The target is Replication protein A from Bacilli, possibly a single domain of it.

Target sequence: MNDIREANIEDTKPNQPNHTDHLQKQSDEEALKHLELQEMPEDTKRYMNNFSAKEIQIIKSVILKAKRSFNDLYGEVYMLEDMDDELFTVLKRFKGIMVKKQEKLENMQGYLMRSILSELEEMRSTNMRRKNFENSPLNVFKS

Starting binder sequence: DEEEEEDDDEAVREVYRAIQYAGFDVMDQGSEDGDSDEILAEFFRPALSDFKGFSKKDIKRAAKIFFKAFGGDRAYDAFMAAISS

All structures and binding outcomes described here are computed predictions, not measurements.

The first mutant changes the binder's tyrosine 21 to glutamate and glycine 23 to alanine, both in helix 1. Tyr21 hydrogen bonds through its backbone to the target's Arg114, while Gly23 makes no lasting contact. The pair is predicted to boost binding greatly. Glu21 keeps the backbone bond and adds a salt bridge to Arg114, and the binder's Phe70 gains contact with target Ala66 and Leu117. Charge pairing is a likely contributor, and Ala23, though it contacts nothing on the target, may steady the helix. Both changes are kept, and this design becomes the parent, on which new mutants are built and against which they are judged.

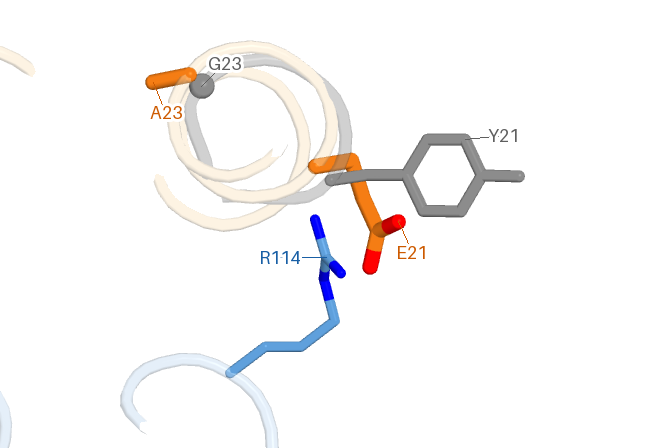
Tyrosine 21 to glutamate and glycine 23 to alanine beside target Arg114, with old side chains gray, new ones orange and target residues blue. Each close-up shows one of several predicted models, with close polar atoms joined by dashes; the description keeps to bonds found in a majority of the models.

The next mutant changes glutamine 20 to tryptophan and, in helix 3, isoleucine 65 to phenylalanine. Gln20 grazes the target's Arg114 and Leu117. Ile65 rests against target Ser69, Asp72 and Leu73, with a backbone hydrogen bond to Ser69. The mutant ranks far worse. No reliable binding arrangement emerges, perhaps because one or both rings are too bulky, and the parent stands.

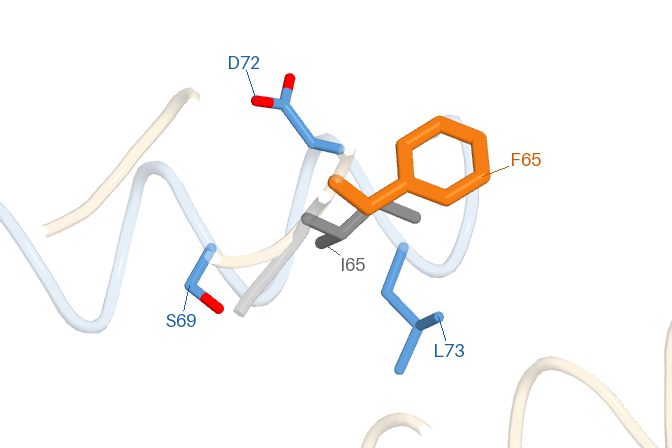
Isoleucine 65 to phenylalanine, with target Ser69, Asp72 and Leu73.

Arginine 17 to leucine and aspartate 25 to glycine both alter helix 1. Arg17 hydrogen bonds to the target's Tyr74 and forms a salt bridge with Glu121, while Asp25 pairs with target Arg114. The changes are predicted to diminish binding. Leu17 only brushes Glu121 and Gly25 has no stable partner. Two lost salt bridges probably outweigh the new contacts made by binder Gln20 and Ser31, and neither change is kept.

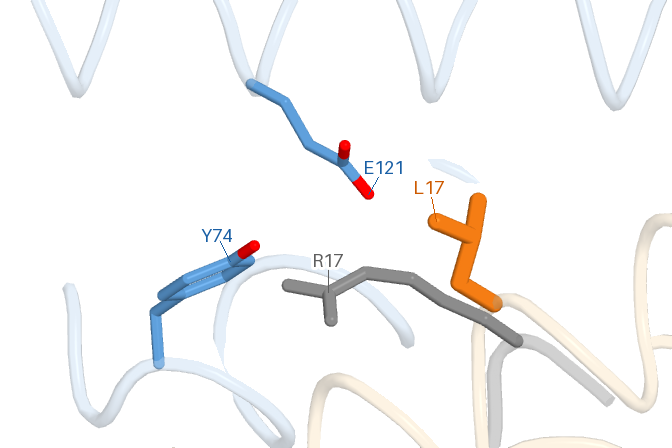
Arginine 17 to leucine, with target Tyr74 and Glu121.

Lysine 68 to valine, in helix 3, is combined with phenylalanine 70 to tyrosine, in the adjoining loop. Lys68 lies against the target's Arg68 and bonds to it through the backbone. Phe70 nestles among target Lys65, Ala66, Ser69, Met113 and Leu117. This mutant is predicted to bind much more weakly. Val68 hardly reaches Arg68, and Tyr70 retains only Met113. The added hydroxyl may suit this largely nonpolar site poorly, though the shorter residue at 68 could also be responsible. The parent is retained.

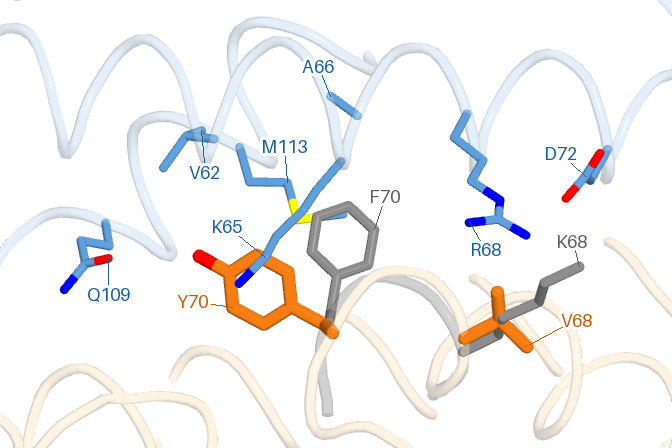
Phenylalanine 70 to tyrosine and lysine 68 to valine, with target Val62, Lys65, Ala66, Arg68, Asp72, Gln109 and Met113.

Another mutant changes glutamate 21 to arginine and lysine 68 to histidine, residues that contact the target's Arg114 and Arg68, respectively. It is predicted to destabilize the complex severely. Both new side chains make only glancing contact, and binder Asp28 loses part of its hold. Arg21 puts a positive charge beside Arg114, so repulsion plausibly replaces the salt bridge. Both changes are dropped.

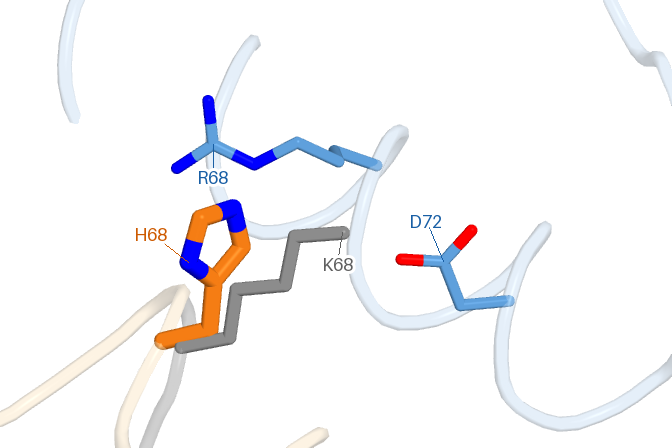
Lysine 68 to histidine, with target Arg68 and Asp72.

Arginine 13 to tryptophan comes with aspartate 25 to glutamate. Arg13, in helix 1, lies across the target's Leu73 and Tyr74, near the like charge of Arg124, and Asp25 pairs with target Arg114. The result ranks far worse. Trp13 touches Asp72 and Leu73 but not Tyr74, and Glu25 keeps the salt bridge. New contacts form elsewhere while binder Asp28 loses its links to target Asn107, Met108 and Gln109, suggesting that the binder has shifted. The parent stays.

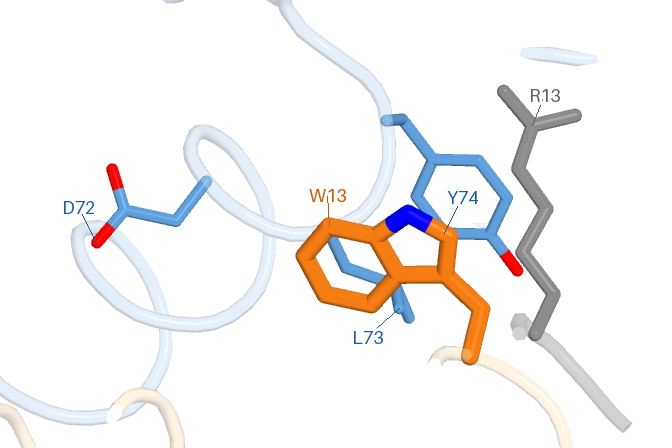
Arginine 13 to tryptophan, with target Asp72, Leu73 and Tyr74.

The following mutant changes aspartate 25 to asparagine and aspartate 28 to glutamate. Asp25 pairs with the target's Arg114. Asp28, further along helix 1, sits against target Asn107, Met108 and Gly110 and hydrogen bonds to the backbone of Gln109, Gly110 and Tyr111. Predicted binding diminishes sharply. Neutral Asn25 loses the salt bridge, and Glu28 merely skims Tyr111. Backbone hydrogen bonds demand precise geometry, so one extra methylene may spoil them even with the charge preserved. The mutant is set aside.

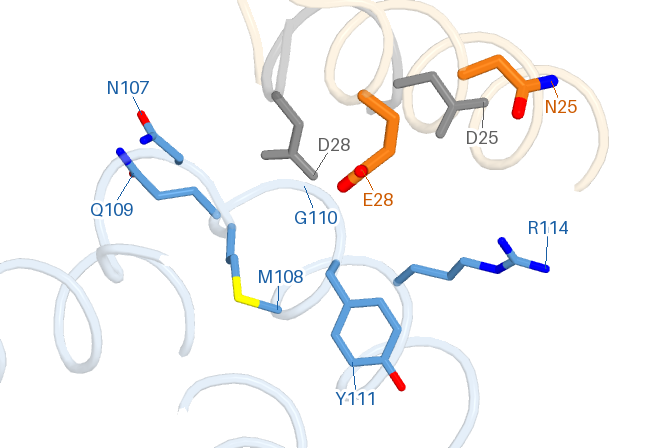
Aspartate 28 to glutamate and aspartate 25 to asparagine, with target Asn107 through Tyr111 and Arg114.

Methionine 27 to phenylalanine, in helix 1, is paired with phenylalanine 66 to lysine, in helix 3. Met27 leans on the target's Met113, and Phe66 lightly touches target Ser69. The mutant ranks far worse and is discarded. Its placement on the target is uncertain, so contacts offer no explanation, although trading a nonpolar ring for a charge could disturb the binder's own fold.

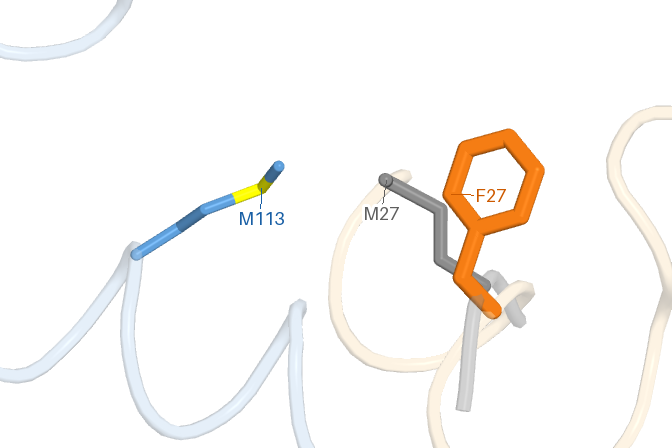
Methionine 27 to phenylalanine, laid onto the parent's pose beside target Met113.

Next come phenylalanine 24 to serine and phenylalanine 70 to leucine. Phe24, in helix 1, covers the target's Gly110, Met113, Arg114 and Leu117, sharing Met113 and Leu117 with Phe70. Much weaker binding is predicted. Ser24 touches Gly110 and hydrogen bonds to its backbone, while Leu70 just reaches Lys65 and Met113. Removing both rings probably leaves this nonpolar patch poorly covered, but the result does not show that each is needed. The parent is unchanged.

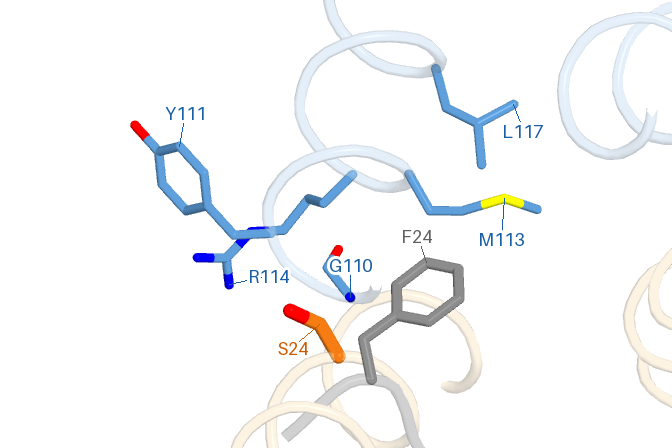
Phenylalanine 24 to serine, with target Gly110, Tyr111, Met113, Arg114 and Leu117.

Glutamate 32 to isoleucine accompanies phenylalanine 70 to glutamine. Glu32, in a loop, forms a salt bridge with the target's Lys104 and touches Glu106, while Phe70 occupies its site between target Ala66 and Met113. The pair is predicted to destabilize the complex greatly and is not kept. No trustworthy pose is found. Losing a charge pair and placing a polar amide on a nonpolar surface could each be costly.

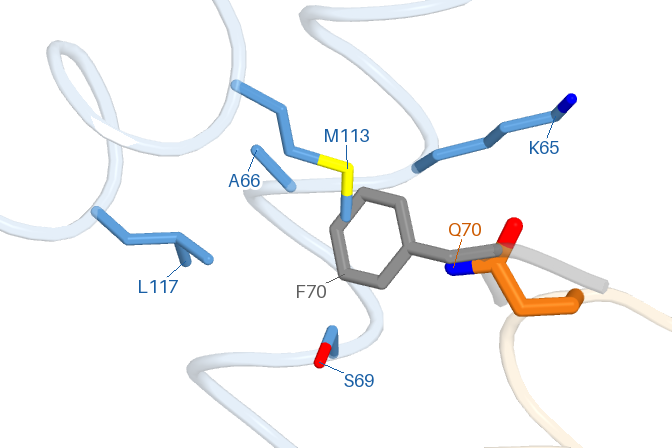
Phenylalanine 70 to glutamine, with target Lys65, Ala66, Ser69, Met113 and Leu117.

A further mutant changes phenylalanine 24 to lysine and phenylalanine 66 to methionine. Phe24 spans the target's surface from Gly110 to Leu117, whereas Phe66 only grazes target Ser69. This design ranks worse. Lys24 lies along Gly110, Tyr111 and Arg114, leaving Met113 and Leu117, and Met66 makes slight contact with Ser69 and Met113. A positive charge near Arg114 and reduced nonpolar cover may explain the decline. The parent remains.

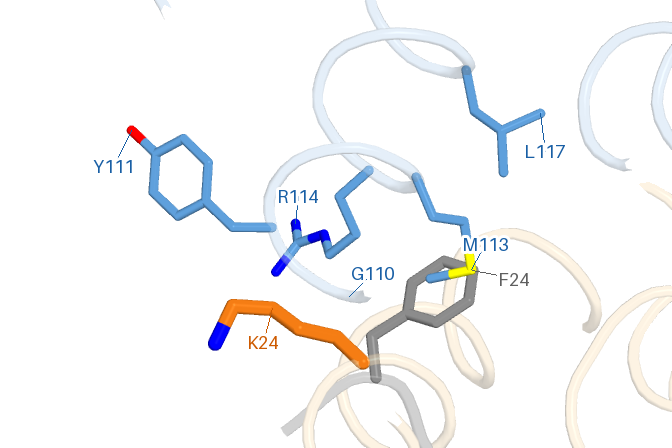
Phenylalanine 24 to lysine, with target Gly110, Tyr111, Met113, Arg114 and Leu117.

Arginine 13 to glycine is tried with aspartate 28 to valine. Arg13 rests on the target's Leu73 and Tyr74, and Asp28 bonds to the target backbone from Gln109 to Tyr111. The mutant is predicted to bind far more weakly and is dropped. The model cannot place it with confidence. Glycine offers no side chain for packing and valine's cannot accept hydrogen bonds, so both ends of the helix's contact surface may suffer.

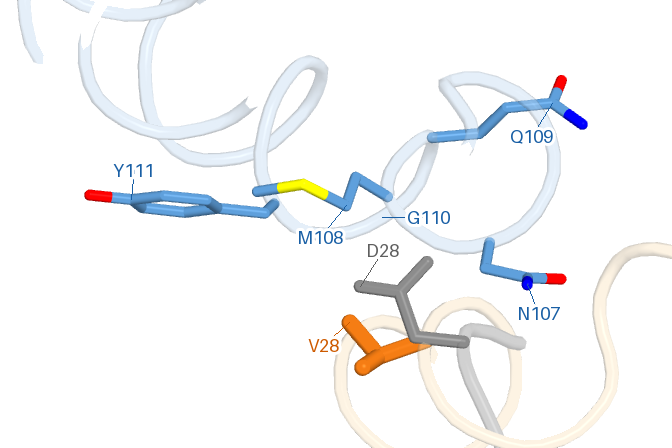
Aspartate 28 to valine, laid onto the parent's pose with target Asn107 through Tyr111.

Phenylalanine 24 to isoleucine and isoleucine 65 to asparagine affect separate patches, Phe24 around the target's Met113 and Ile65 around target Leu73. Together they rank far worse, and the parent is kept. No dependable pose is available to interpret. Isoleucine's branched side chain may fit poorly near Gly110, or polar asparagine may be a poor partner for Leu73.

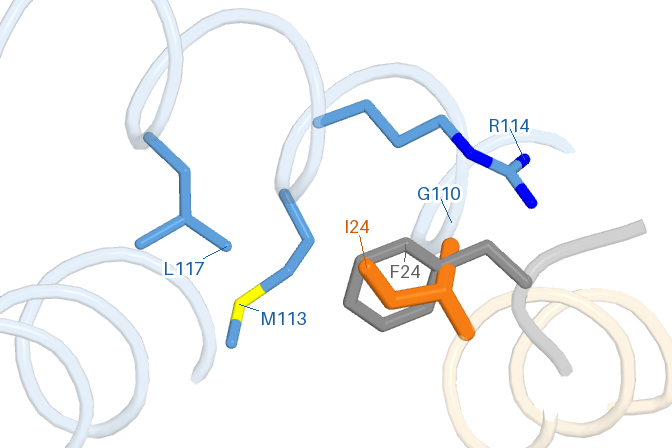
Phenylalanine 24 to isoleucine, with target Gly110, Met113, Arg114 and Leu117.

Glutamate 32 to methionine and lysine 68 to leucine replace charged residues with nonpolar ones. Glu32 contacts the target's Lys104 and Glu106, and Lys68 contacts target Arg68. These changes are predicted to diminish binding markedly. Met32 finds no lasting partner, Leu68 scarcely meets Arg68, and binder Phe24 slips off target Met113 and Leu117. Nonpolar side chains seem to gain little among these charged neighbors, and neither is adopted.

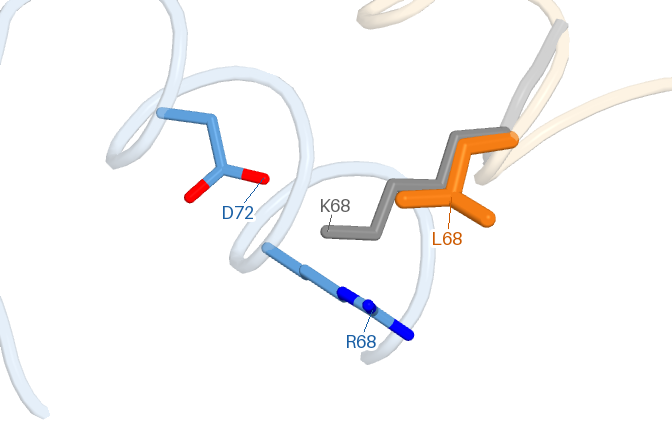
Lysine 68 to leucine, with target Arg68 and Asp72.

Aspartate 25 to threonine is combined with isoleucine 65 to methionine. Asp25 pairs with the target's Arg114, and Ile65 meets target Ser69, Asp72 and Leu73. The complex is predicted to be greatly destabilized. Thr25 offers Arg114 a hydrogen bond in place of the salt bridge, and Met65 keeps only Leu73. Binder Asp28 now pairs with Arg114 but leaves target Asn107 and Met108. The new salt bridges here and at target Lys65 apparently do not repay these losses, so the parent stands.

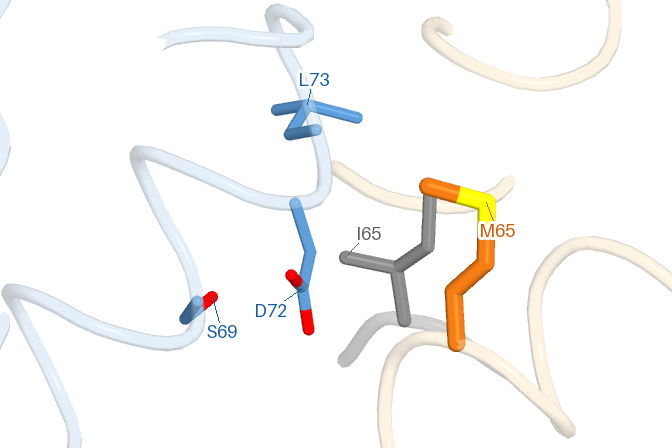
Isoleucine 65 to methionine, with target Ser69, Asp72 and Leu73.

Another pair in helix 1 is tyrosine 16 to histidine and glutamine 20 to glutamate. Tyr16 hydrogen bonds to the target's Ser69 and lies against Leu73, while Gln20 brushes target Arg114 and Leu117. The mutant ranks far worse and is not kept. Both new residues preserve the old contacts, so these do not explain the result. Elsewhere, hydrogen bonds from binder Arg17 to target Tyr74 and binder Ile65 to target Ser69 disappear, hinting at a looser fit.

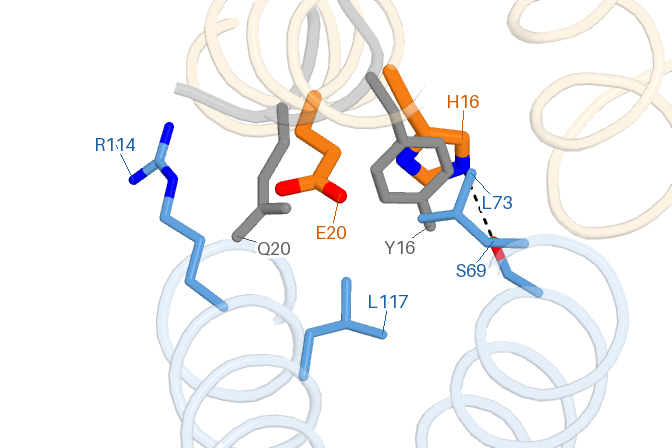
Tyrosine 16 to histidine and glutamine 20 to glutamate, with target Ser69, Leu73, Arg114 and Leu117.

Glutamate 21 to leucine comes with phenylalanine 70 to histidine. Glu21 pairs with the target's Arg114, and Phe70 sits against target Ala66, Met113 and their neighbors. Predicted binding is far weaker, and the parent is retained. The binder takes up no convincing position. Leucine cannot form the salt bridge and histidine is smaller and more polar than phenylalanine, so either change could be the cause.

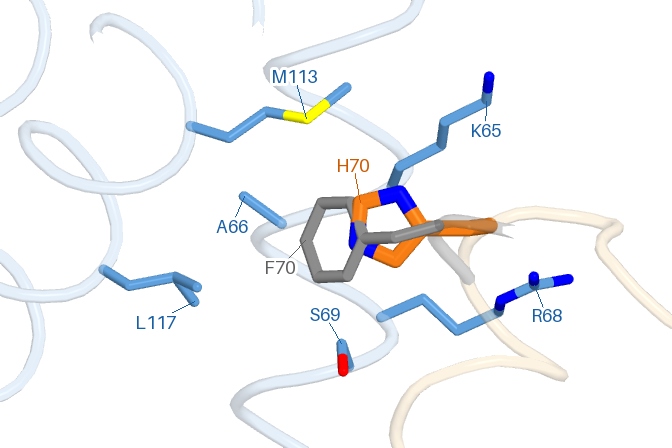
Phenylalanine 70 to histidine, laid onto the parent's pose with target Lys65, Ala66, Arg68, Ser69, Met113 and Leu117.

The next mutant changes aspartate 25 to tyrosine and aspartate 28 to serine. These acids engage the target's Arg114 and its backbone around Gly110, respectively. The changes are predicted to diminish binding greatly. Neither new residue holds a contact, and binder Phe24 moves from target Met113 and Leu117 to Tyr111. The two carboxylates probably help hold helix 1 in register, and the mutant is discarded.

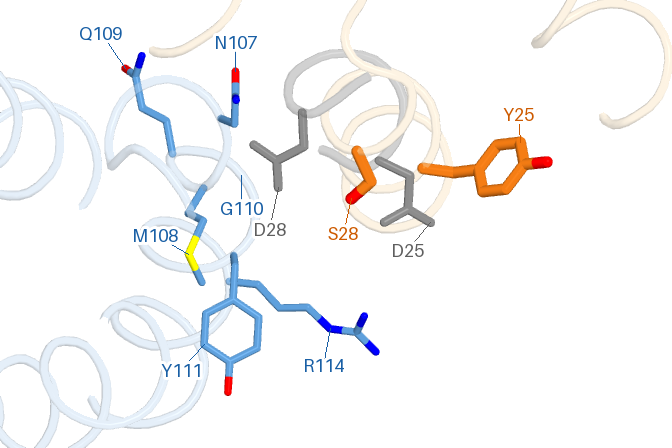
Aspartate 28 to serine and aspartate 25 to tyrosine, with target Asn107 through Tyr111 and Arg114.

Glutamine 20 to methionine is paired with phenylalanine 24 to alanine, one helical turn away. Gln20 grazes the target's Arg114 and Leu117, and Phe24 covers both, along with Gly110 and Met113. This mutant is predicted to bind more tightly. Met20 settles against Met113 and Arg114, while Ala24 touches only Gly110. Binder Met27 gains target Gln109 and Gly110, and binder Asp37 pairs with target Lys65, although Phe70 loses target Ser69 and Leu117. Flexible methionine may take over part of the ring's nonpolar role while small alanine allows a close approach, but neither is tested alone. Both changes are kept.

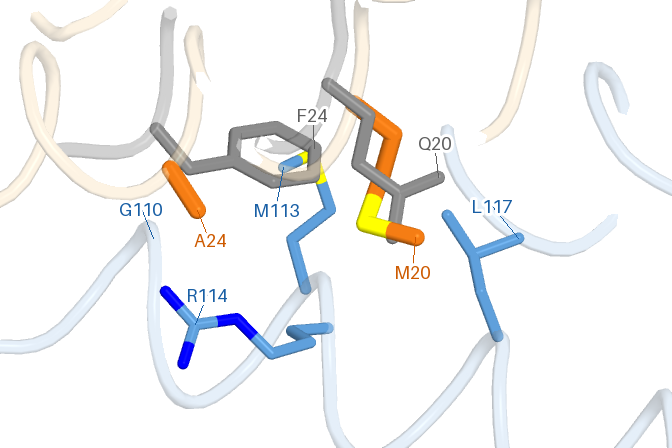
Phenylalanine 24 to alanine and glutamine 20 to methionine, with target Gly110, Met113, Arg114 and Leu117.

This design, carrying Met20, Glu21, Ala23 and Ala24, is the best overall. It ranks far better than the starting binder, and its interface is predicted with confidence.

Final binder sequence: DEEEEEDDDEAVREVYRAIMEAAADVMDQGSEDGDSDEILAEFFRPALSDFKGFSKKDIKRAAKIFFKAFGGDRAYDAFMAAISS

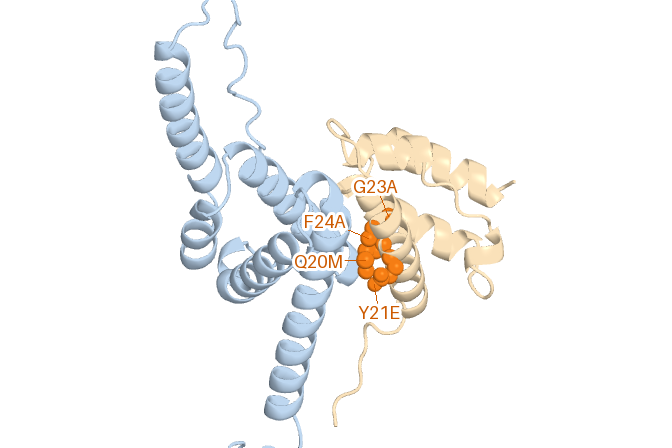
The whole final complex, with the target pale blue, the binder pale orange and side chains that differ from the start as orange spheres.

Because every mutant carries two changes, the preferences at single positions are inferences. The predictions favor acidic binder residues at 21 and 25, flanking the target's Arg114, and aspartate at 28, whose short side chain meets the target backbone from Gln109 to Tyr111. Around target Met113 they favor nonpolar cover from binder Met20, Met27, Phe66 and Phe70. Position 24 need not be large, since alanine serves well there alongside Met20.

Around target Ser69, Leu73 and Tyr74, the favored design keeps Arg13, Tyr16 and Ile65 for packing and hydrogen bonding. Binder Arg17, Asp37 and Lys68 supply opposite charges to target Glu121, Lys65 and Asp72, respectively. The predictions argue against positive charge near Arg114, against removing the acids at 25, 28 or 32, and against bulky rings at 13, 20 or 65. Binder Phe70 is best left in place, as even mutants with close relatives there rank far worse.